# A nanobody against a DUF6894 domain

An aspartate on a short helix, just past a strand of valines and a proline, is the landmark of this site. It belongs to our target, a DUF6894 domain-containing protein from Aureimonas sp. Leaf454, and the binder is a 120-residue nanobody. All structures and outcomes here are computed: each verdict comes from a prediction of the complex, not from an assay.

Target sequence: MPRYFFHVVSTTGTVHDPEGSELADLDAALDEAIENARDAMSRSISRGHDVSRRDAIRICDEGGLVLRVVPYTDAILSDGD

Starting nanobody: QVKLQQSGGGLVQPGGSLRLSCAASESISSAFSMGWYRQAPGNQRELVATIYISGSTYYADSVKGRFTISRDNAKNTVYLQMNNLEPGDTAVYYCNLIIHRRGRRSPSYWGQGTQVTVSS

Numbering runs sequentially along each chain, with no antibody scheme. The aspartate is target D74, and the nanobody's CDR2 covers it and the neighboring V69 and P71. CDR1 reaches L30 and I34 on another target helix, where CDR3 meets D27 and D31. Each mutant is built on and compared with the baseline, meaning the best design so far.

## CDR2 and CDR1 around target D74

The first mutation is Y52Q. Binder Y52, in CDR2, lies against target V69, P71 and D74 and hydrogen bonds to the V69 backbone. Computed binding goes down sharply, and the mutant cannot be placed reliably on the target. Glutamine can hydrogen bond too, but it probably cannot replace the ring's broad nonpolar face.

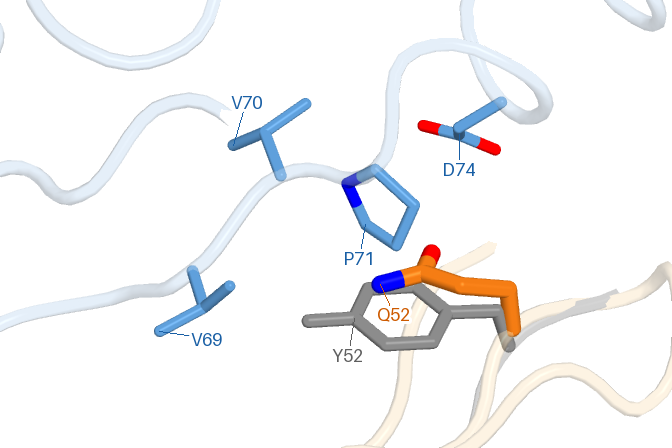
Y52Q with target V69, V70, P71 and D74; in the close-ups the old side chain is gray, the new one orange and the target blue. These views use one predicted model apiece and draw its polar contacts as dashes; the discussion ignores those that don't recur across predictions.

F32L and Y58G come together. Binder F32, in CDR1, touches target L30, I34 and D74, while Y58, in CDR2, rests on V69. The pair is predicted to be very harmful and gives no dependable complex. Both mutations strip an aromatic ring from a hydrophobic contact, so either could be responsible.

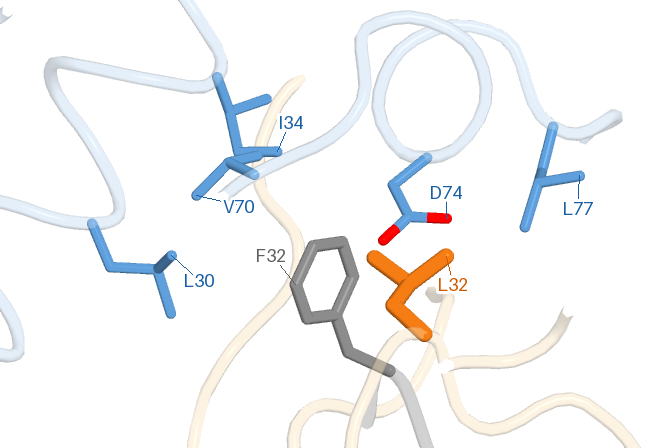
F32L beside target L30, I34, V70, D74 and L77.

Y52R replaces the ring over target V69 and P71 with a long, positive side chain next to D74. It scores far below the baseline, with an uncertain binding position. A salt bridge to D74 looks plausible on paper, but a charged group is likely a poor cover for valine and proline.

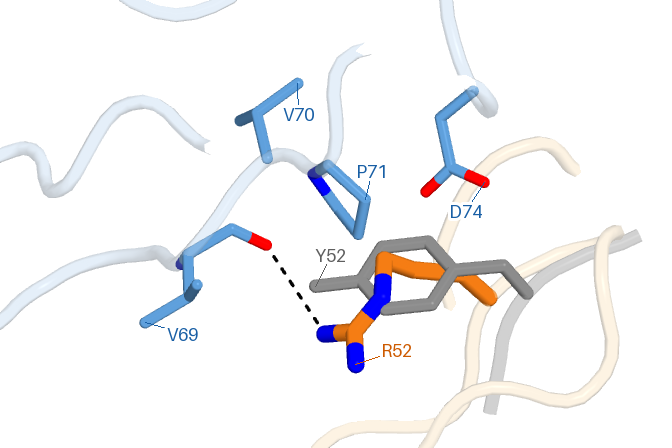
Y52R near target V69, V70, P71 and D74.

Y52L offers that same V69 and P71 surface a purely hydrophobic residue. The predicted effect is strongly negative, and no trustworthy arrangement emerges. Nonpolar character alone does not seem to be enough.

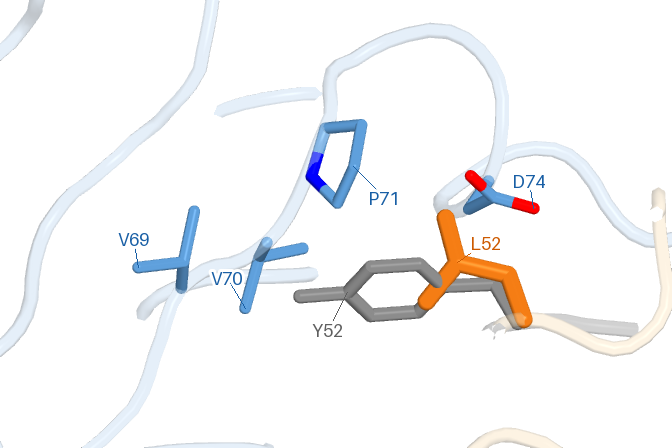
Y52L laid onto the earlier design's pose, with target V69, V70, P71 and D74.

With Y52M, a flexible nonpolar chain takes the tyrosine's place between target V69 and D74. Computed binding drops steeply, and the docking is unresolved. Methionine has more reach than leucine, but it too lacks a rigid, flat face.

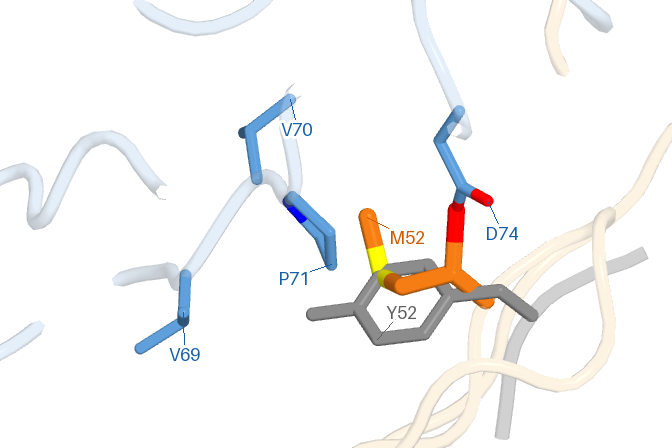
Y52M alongside target V69, V70, P71 and D74.

## CDR3 between target D27 and R68

S108D changes a CDR3 serine that hydrogen bonds to both target D27 and R68. It is predicted to be harmful, and its placement is too uncertain to read contacts from. A hydroxyl can donate to an acid and accept from an arginine. Aspartate might suit R68, but it probably repels D27.

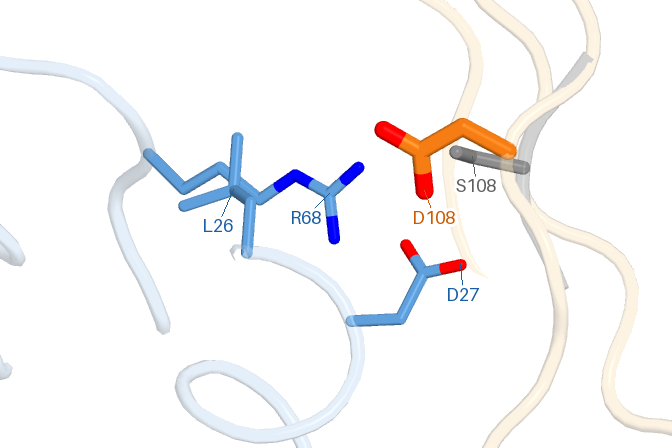
S108D laid onto the earlier design's pose, with target L26, D27 and R68.

## CDR2 from target V69 to D81

Y52I puts a branched aliphatic residue where the tyrosine meets target V69, P71 and D74. The mutant scores far below the starting design, still the baseline, and finds no convincing fit. Like the other replacements so far, it removes both the ring and the hydroxyl, so either could be the missing piece.

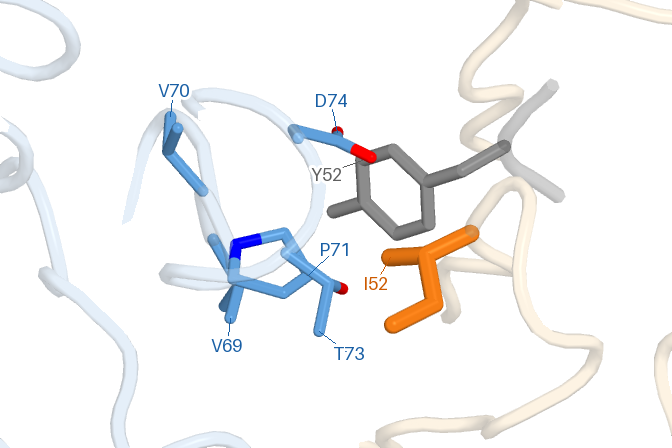
Y52I with target V69, V70, P71, T73 and D74.

Y52F and S56K are made together. The first removes only the hydroxyl from the ring that touches and hydrogen bonds to target V69, and the second replaces a CDR2 serine that just grazes D74. Computed binding goes up, and this becomes the baseline.

Binder F52 still covers V69, P71 and D74, without the backbone hydrogen bond. K56 lies along P71 and hydrogen bonds to T73 and the backbone of target R53, while framework Q44 loses touch with target L65. The ring appears to be the important part of position 52, and lysine's length lets it reach new partners. The gain cannot be assigned to either mutation alone.

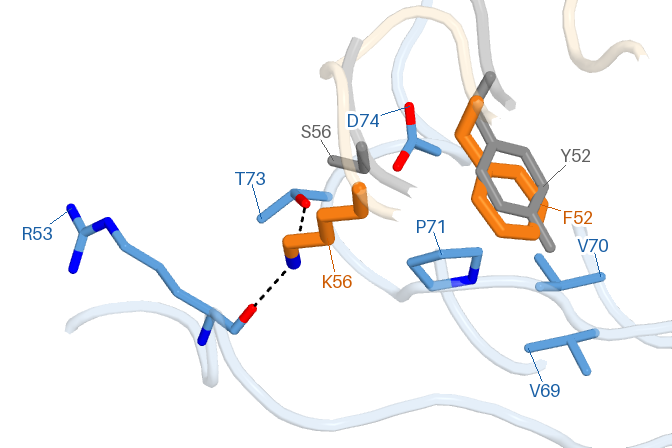
Y52F and S56K among target R53, V69, V70, P71, T73 and D74.

I53R alters a CDR2 isoleucine that only brushes target D74. The predicted effect is positive, so it is carried forward. The binder's new R53 forms a salt bridge with D81, the target's last residue, and Q44 regains L65. A long, positive side chain probably collects an interaction that isoleucine could neither reach nor make.

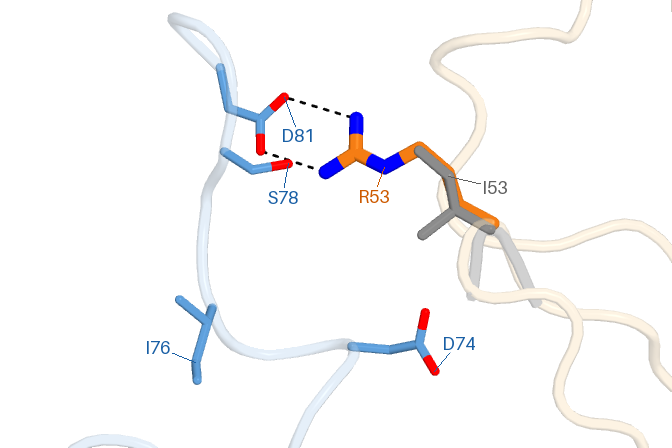
I53R with target D74, I76, S78 and D81.

## CDR3 along the target's D27–I34 helix

P107R swaps out a CDR3 proline that has only marginal contact with target D27. It is predicted to be helpful and joins the baseline. The arginine hardly touches D27 either, but binder H100 gains a hydrogen bond to D31, and the S108 backbone gains one to D27. Removing proline may let the loop settle against the helix, and positive charge may suit the acidic surroundings. The arginine's own contacts do not explain the gain.

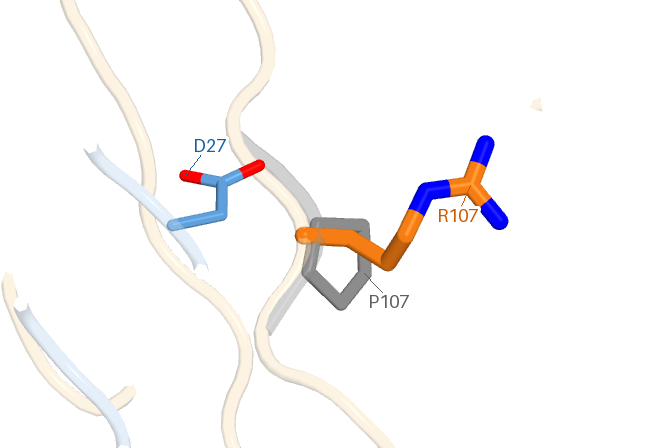
P107R next to target D27.

Next door is S106M. Binder S106 now sits against target L30 and hydrogen bonds to D31 through both side chain and backbone. Computed binding goes down. Methionine keeps L30 and the backbone bond and reaches I34, but the hydroxyl's bond is gone. Binder F32 and H100 both lose I34, and H100 also loses its bond to D31. The larger residue seems to gain its contact by displacing its neighbors.

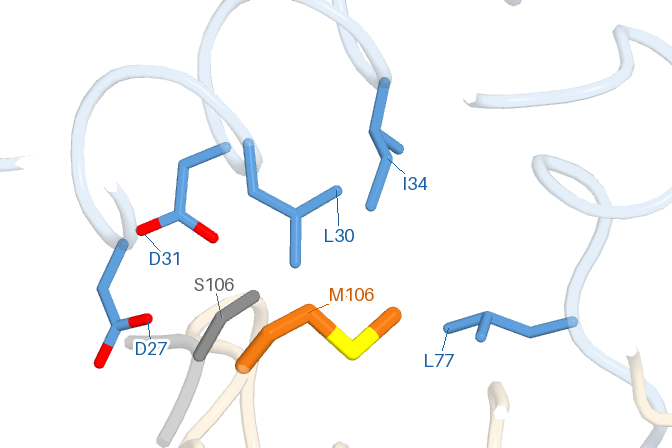
S106M against target D27, L30, D31, I34 and L77.

## The rim near the target's C-terminus

S30Q lengthens a CDR1 serine that skims target D81. It is predicted to be harmless but brings no gain, so the baseline stands. Glutamine is just as peripheral, which probably explains the indifference.

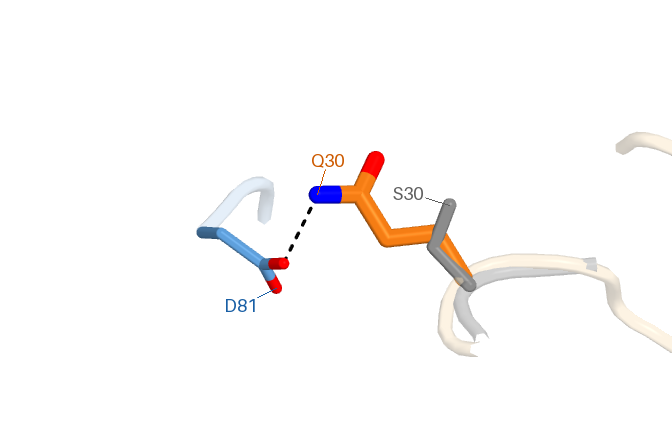
S30Q near target D81.

R102Y changes a CDR3 arginine that contacted target G80 and D81 in the starting design but has no consistent partner in the current baseline. The mutant scores about level and is not kept. Tyrosine leans on target D79, but a contact with this probably mobile tail seems to add little.

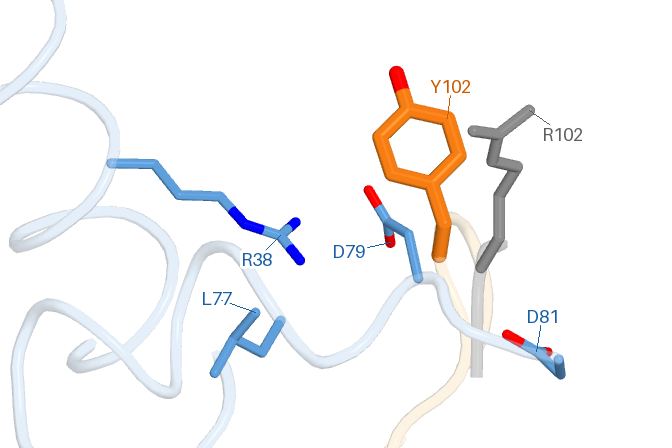
R102Y with target R38, L77, D79 and D81.

## CDR2 and CDR3 across the strand and helices

Y58R and S106N replace the ring on target V69 and the serine bonded to D31. The predicted effect is strongly negative, and the complex is no longer modelled with confidence. Arginine may cover the valine poorly, and asparagine, though polar, may be too large for the serine's spot. This mutant cannot separate the two.

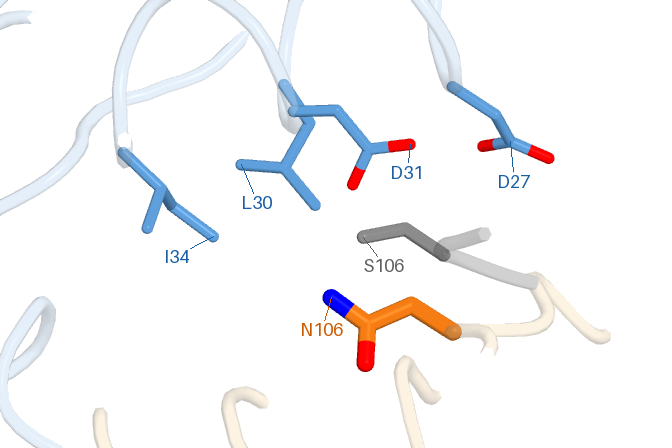
S106N laid onto the earlier design's pose, with target D27, L30, D31 and I34.

F52Y and K56S restore the starting residues where F52 covers target V69, P71 and D74, and K56 reaches target R53, P71 and T73. The mutant scores below the baseline. Y52 recovers its bond to the V69 backbone but no longer nestles against that residue, S56 bonds to D74 in place of the lysine's contacts, and binder F32 loses V70. This supports the F52 and K56 pair in the newer background, still without showing which matters more.

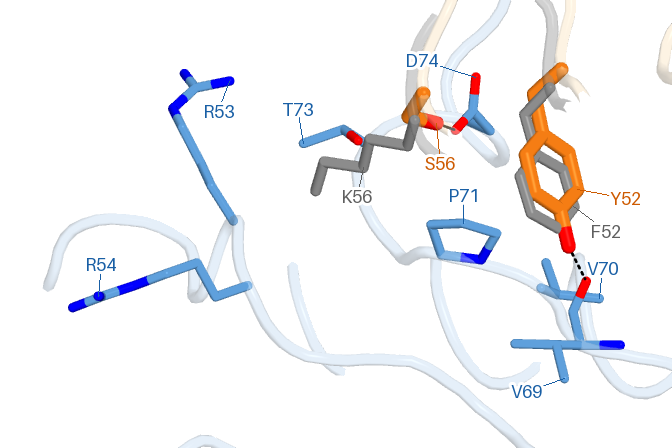
F52Y and K56S with target R53, R54, V69, V70, P71, T73 and D74.

R53K and Y58L change the binder's salt bridge partner for target D81 and its ring on V69. Together they are predicted to be harmful. Yet K53 keeps the salt bridge and adds a hydrogen bond to S78, and L58 still touches V69. The contacts do not explain the decline, and neither mutation can be singled out.

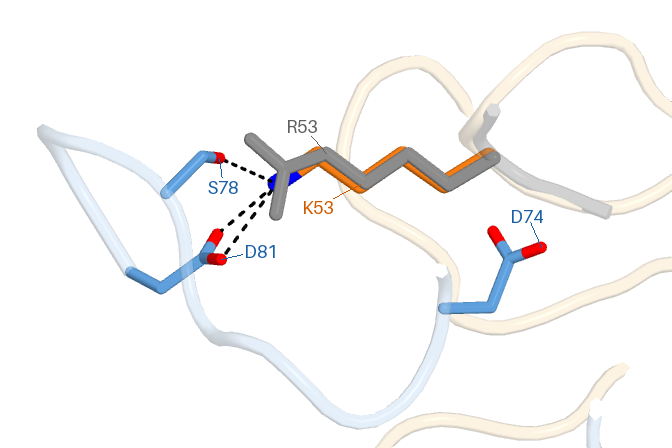
R53K beside target D74, S78 and D81.

S108Y enlarges the serine that bonds to target D27 and R68 and now also holds D27 through its backbone. Computed binding falls a long way. Tyrosine touches both residues but makes none of those hydrogen bonds, and the H100 and S106 backbone bonds to D31 disappear too. The ring likely pushes CDR3 out of position along the helix.

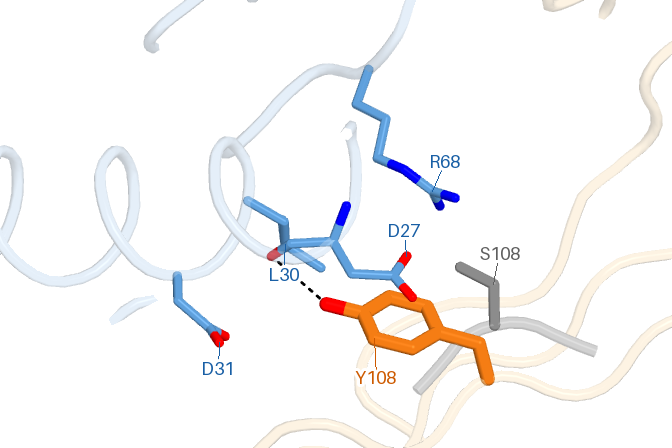
S108Y with target D27, L30, D31 and R68.

F32L and S106F move a ring from CDR1 to CDR3. Binder F32 spans target L30, I34, V70 and D74, while S106 touches L30 and bonds to D31. The mutant scores far below the baseline.

L32 retains only D74, and F106 takes up L30 and I34 but has no bonds to D31. Binder F52 and S54 lose their hold on D74, E46 meets target L65, and binder R104 comes close to the like-charged target R38. The whole nanobody appears to shift, though the blame cannot be divided between the mutations.

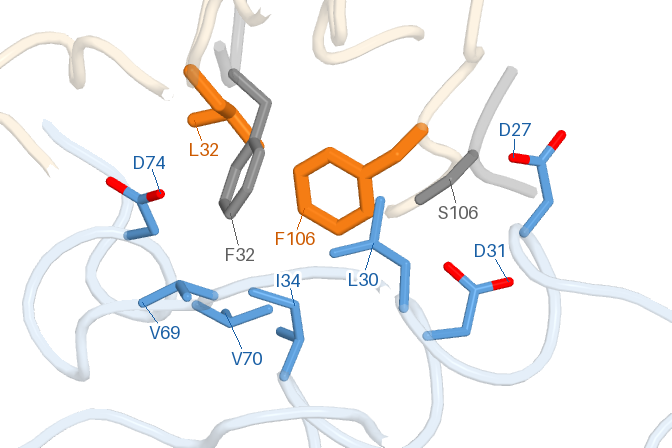
S106F and F32L among target D27, L30, D31, I34, V69, V70 and D74.

## The complete interface

The best design carries Y52F, I53R, S56K and P107R. It scores far above the start, and its interface is predicted with confidence.

Final nanobody: QVKLQQSGGGLVQPGGSLRLSCAASESISSAFSMGWYRQAPGNQRELVATIFRSGKTYYADSVKGRFTISRDNAKNTVYLQMNNLEPGDTAVYYCNLIIHRRGRRSRSYWGQGTQVTVSS

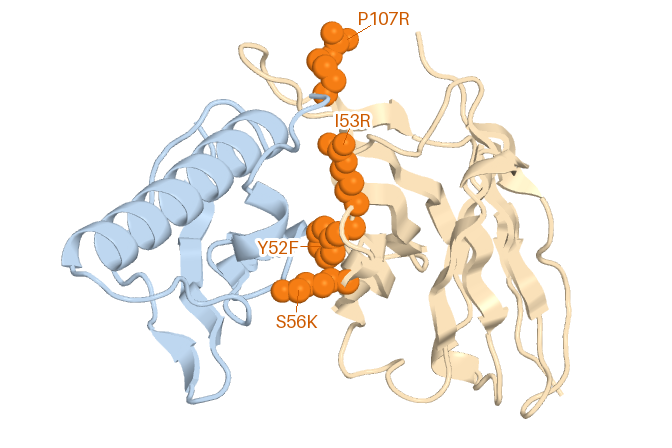
The final complex, with the target pale blue, the binder pale orange and the side chains that differ from the start as orange spheres.

The predictions favor an aromatic ring at binder position 52, over target V69, P71 and D74, and disfavor the aliphatic, amide and charged replacements tried there. They also support keeping F32 on L30, I34 and V70, and Y58 on V69, although those two were only changed alongside other mutations. Binder S54 on D74, I98 on L30 and R68, and framework Y37, Q44 and L47 along the L65–R68 stretch complete the modelled interface but are untested.

Around that core, the predictions favor long, positive side chains: binder R53 reaching D81, K56 (paired with F52) reaching T73, and R107 in place of proline. Along the acidic helix they favor small hydroxyls, S106 for D31 and S108 for D27 and R68, with H100 also bonding to D31. Positions 30 and 102 tolerate the changes tried. For predicted binding, avoid losing the rings, adding bulk at 106 or 108, and placing a negative charge beside target D27.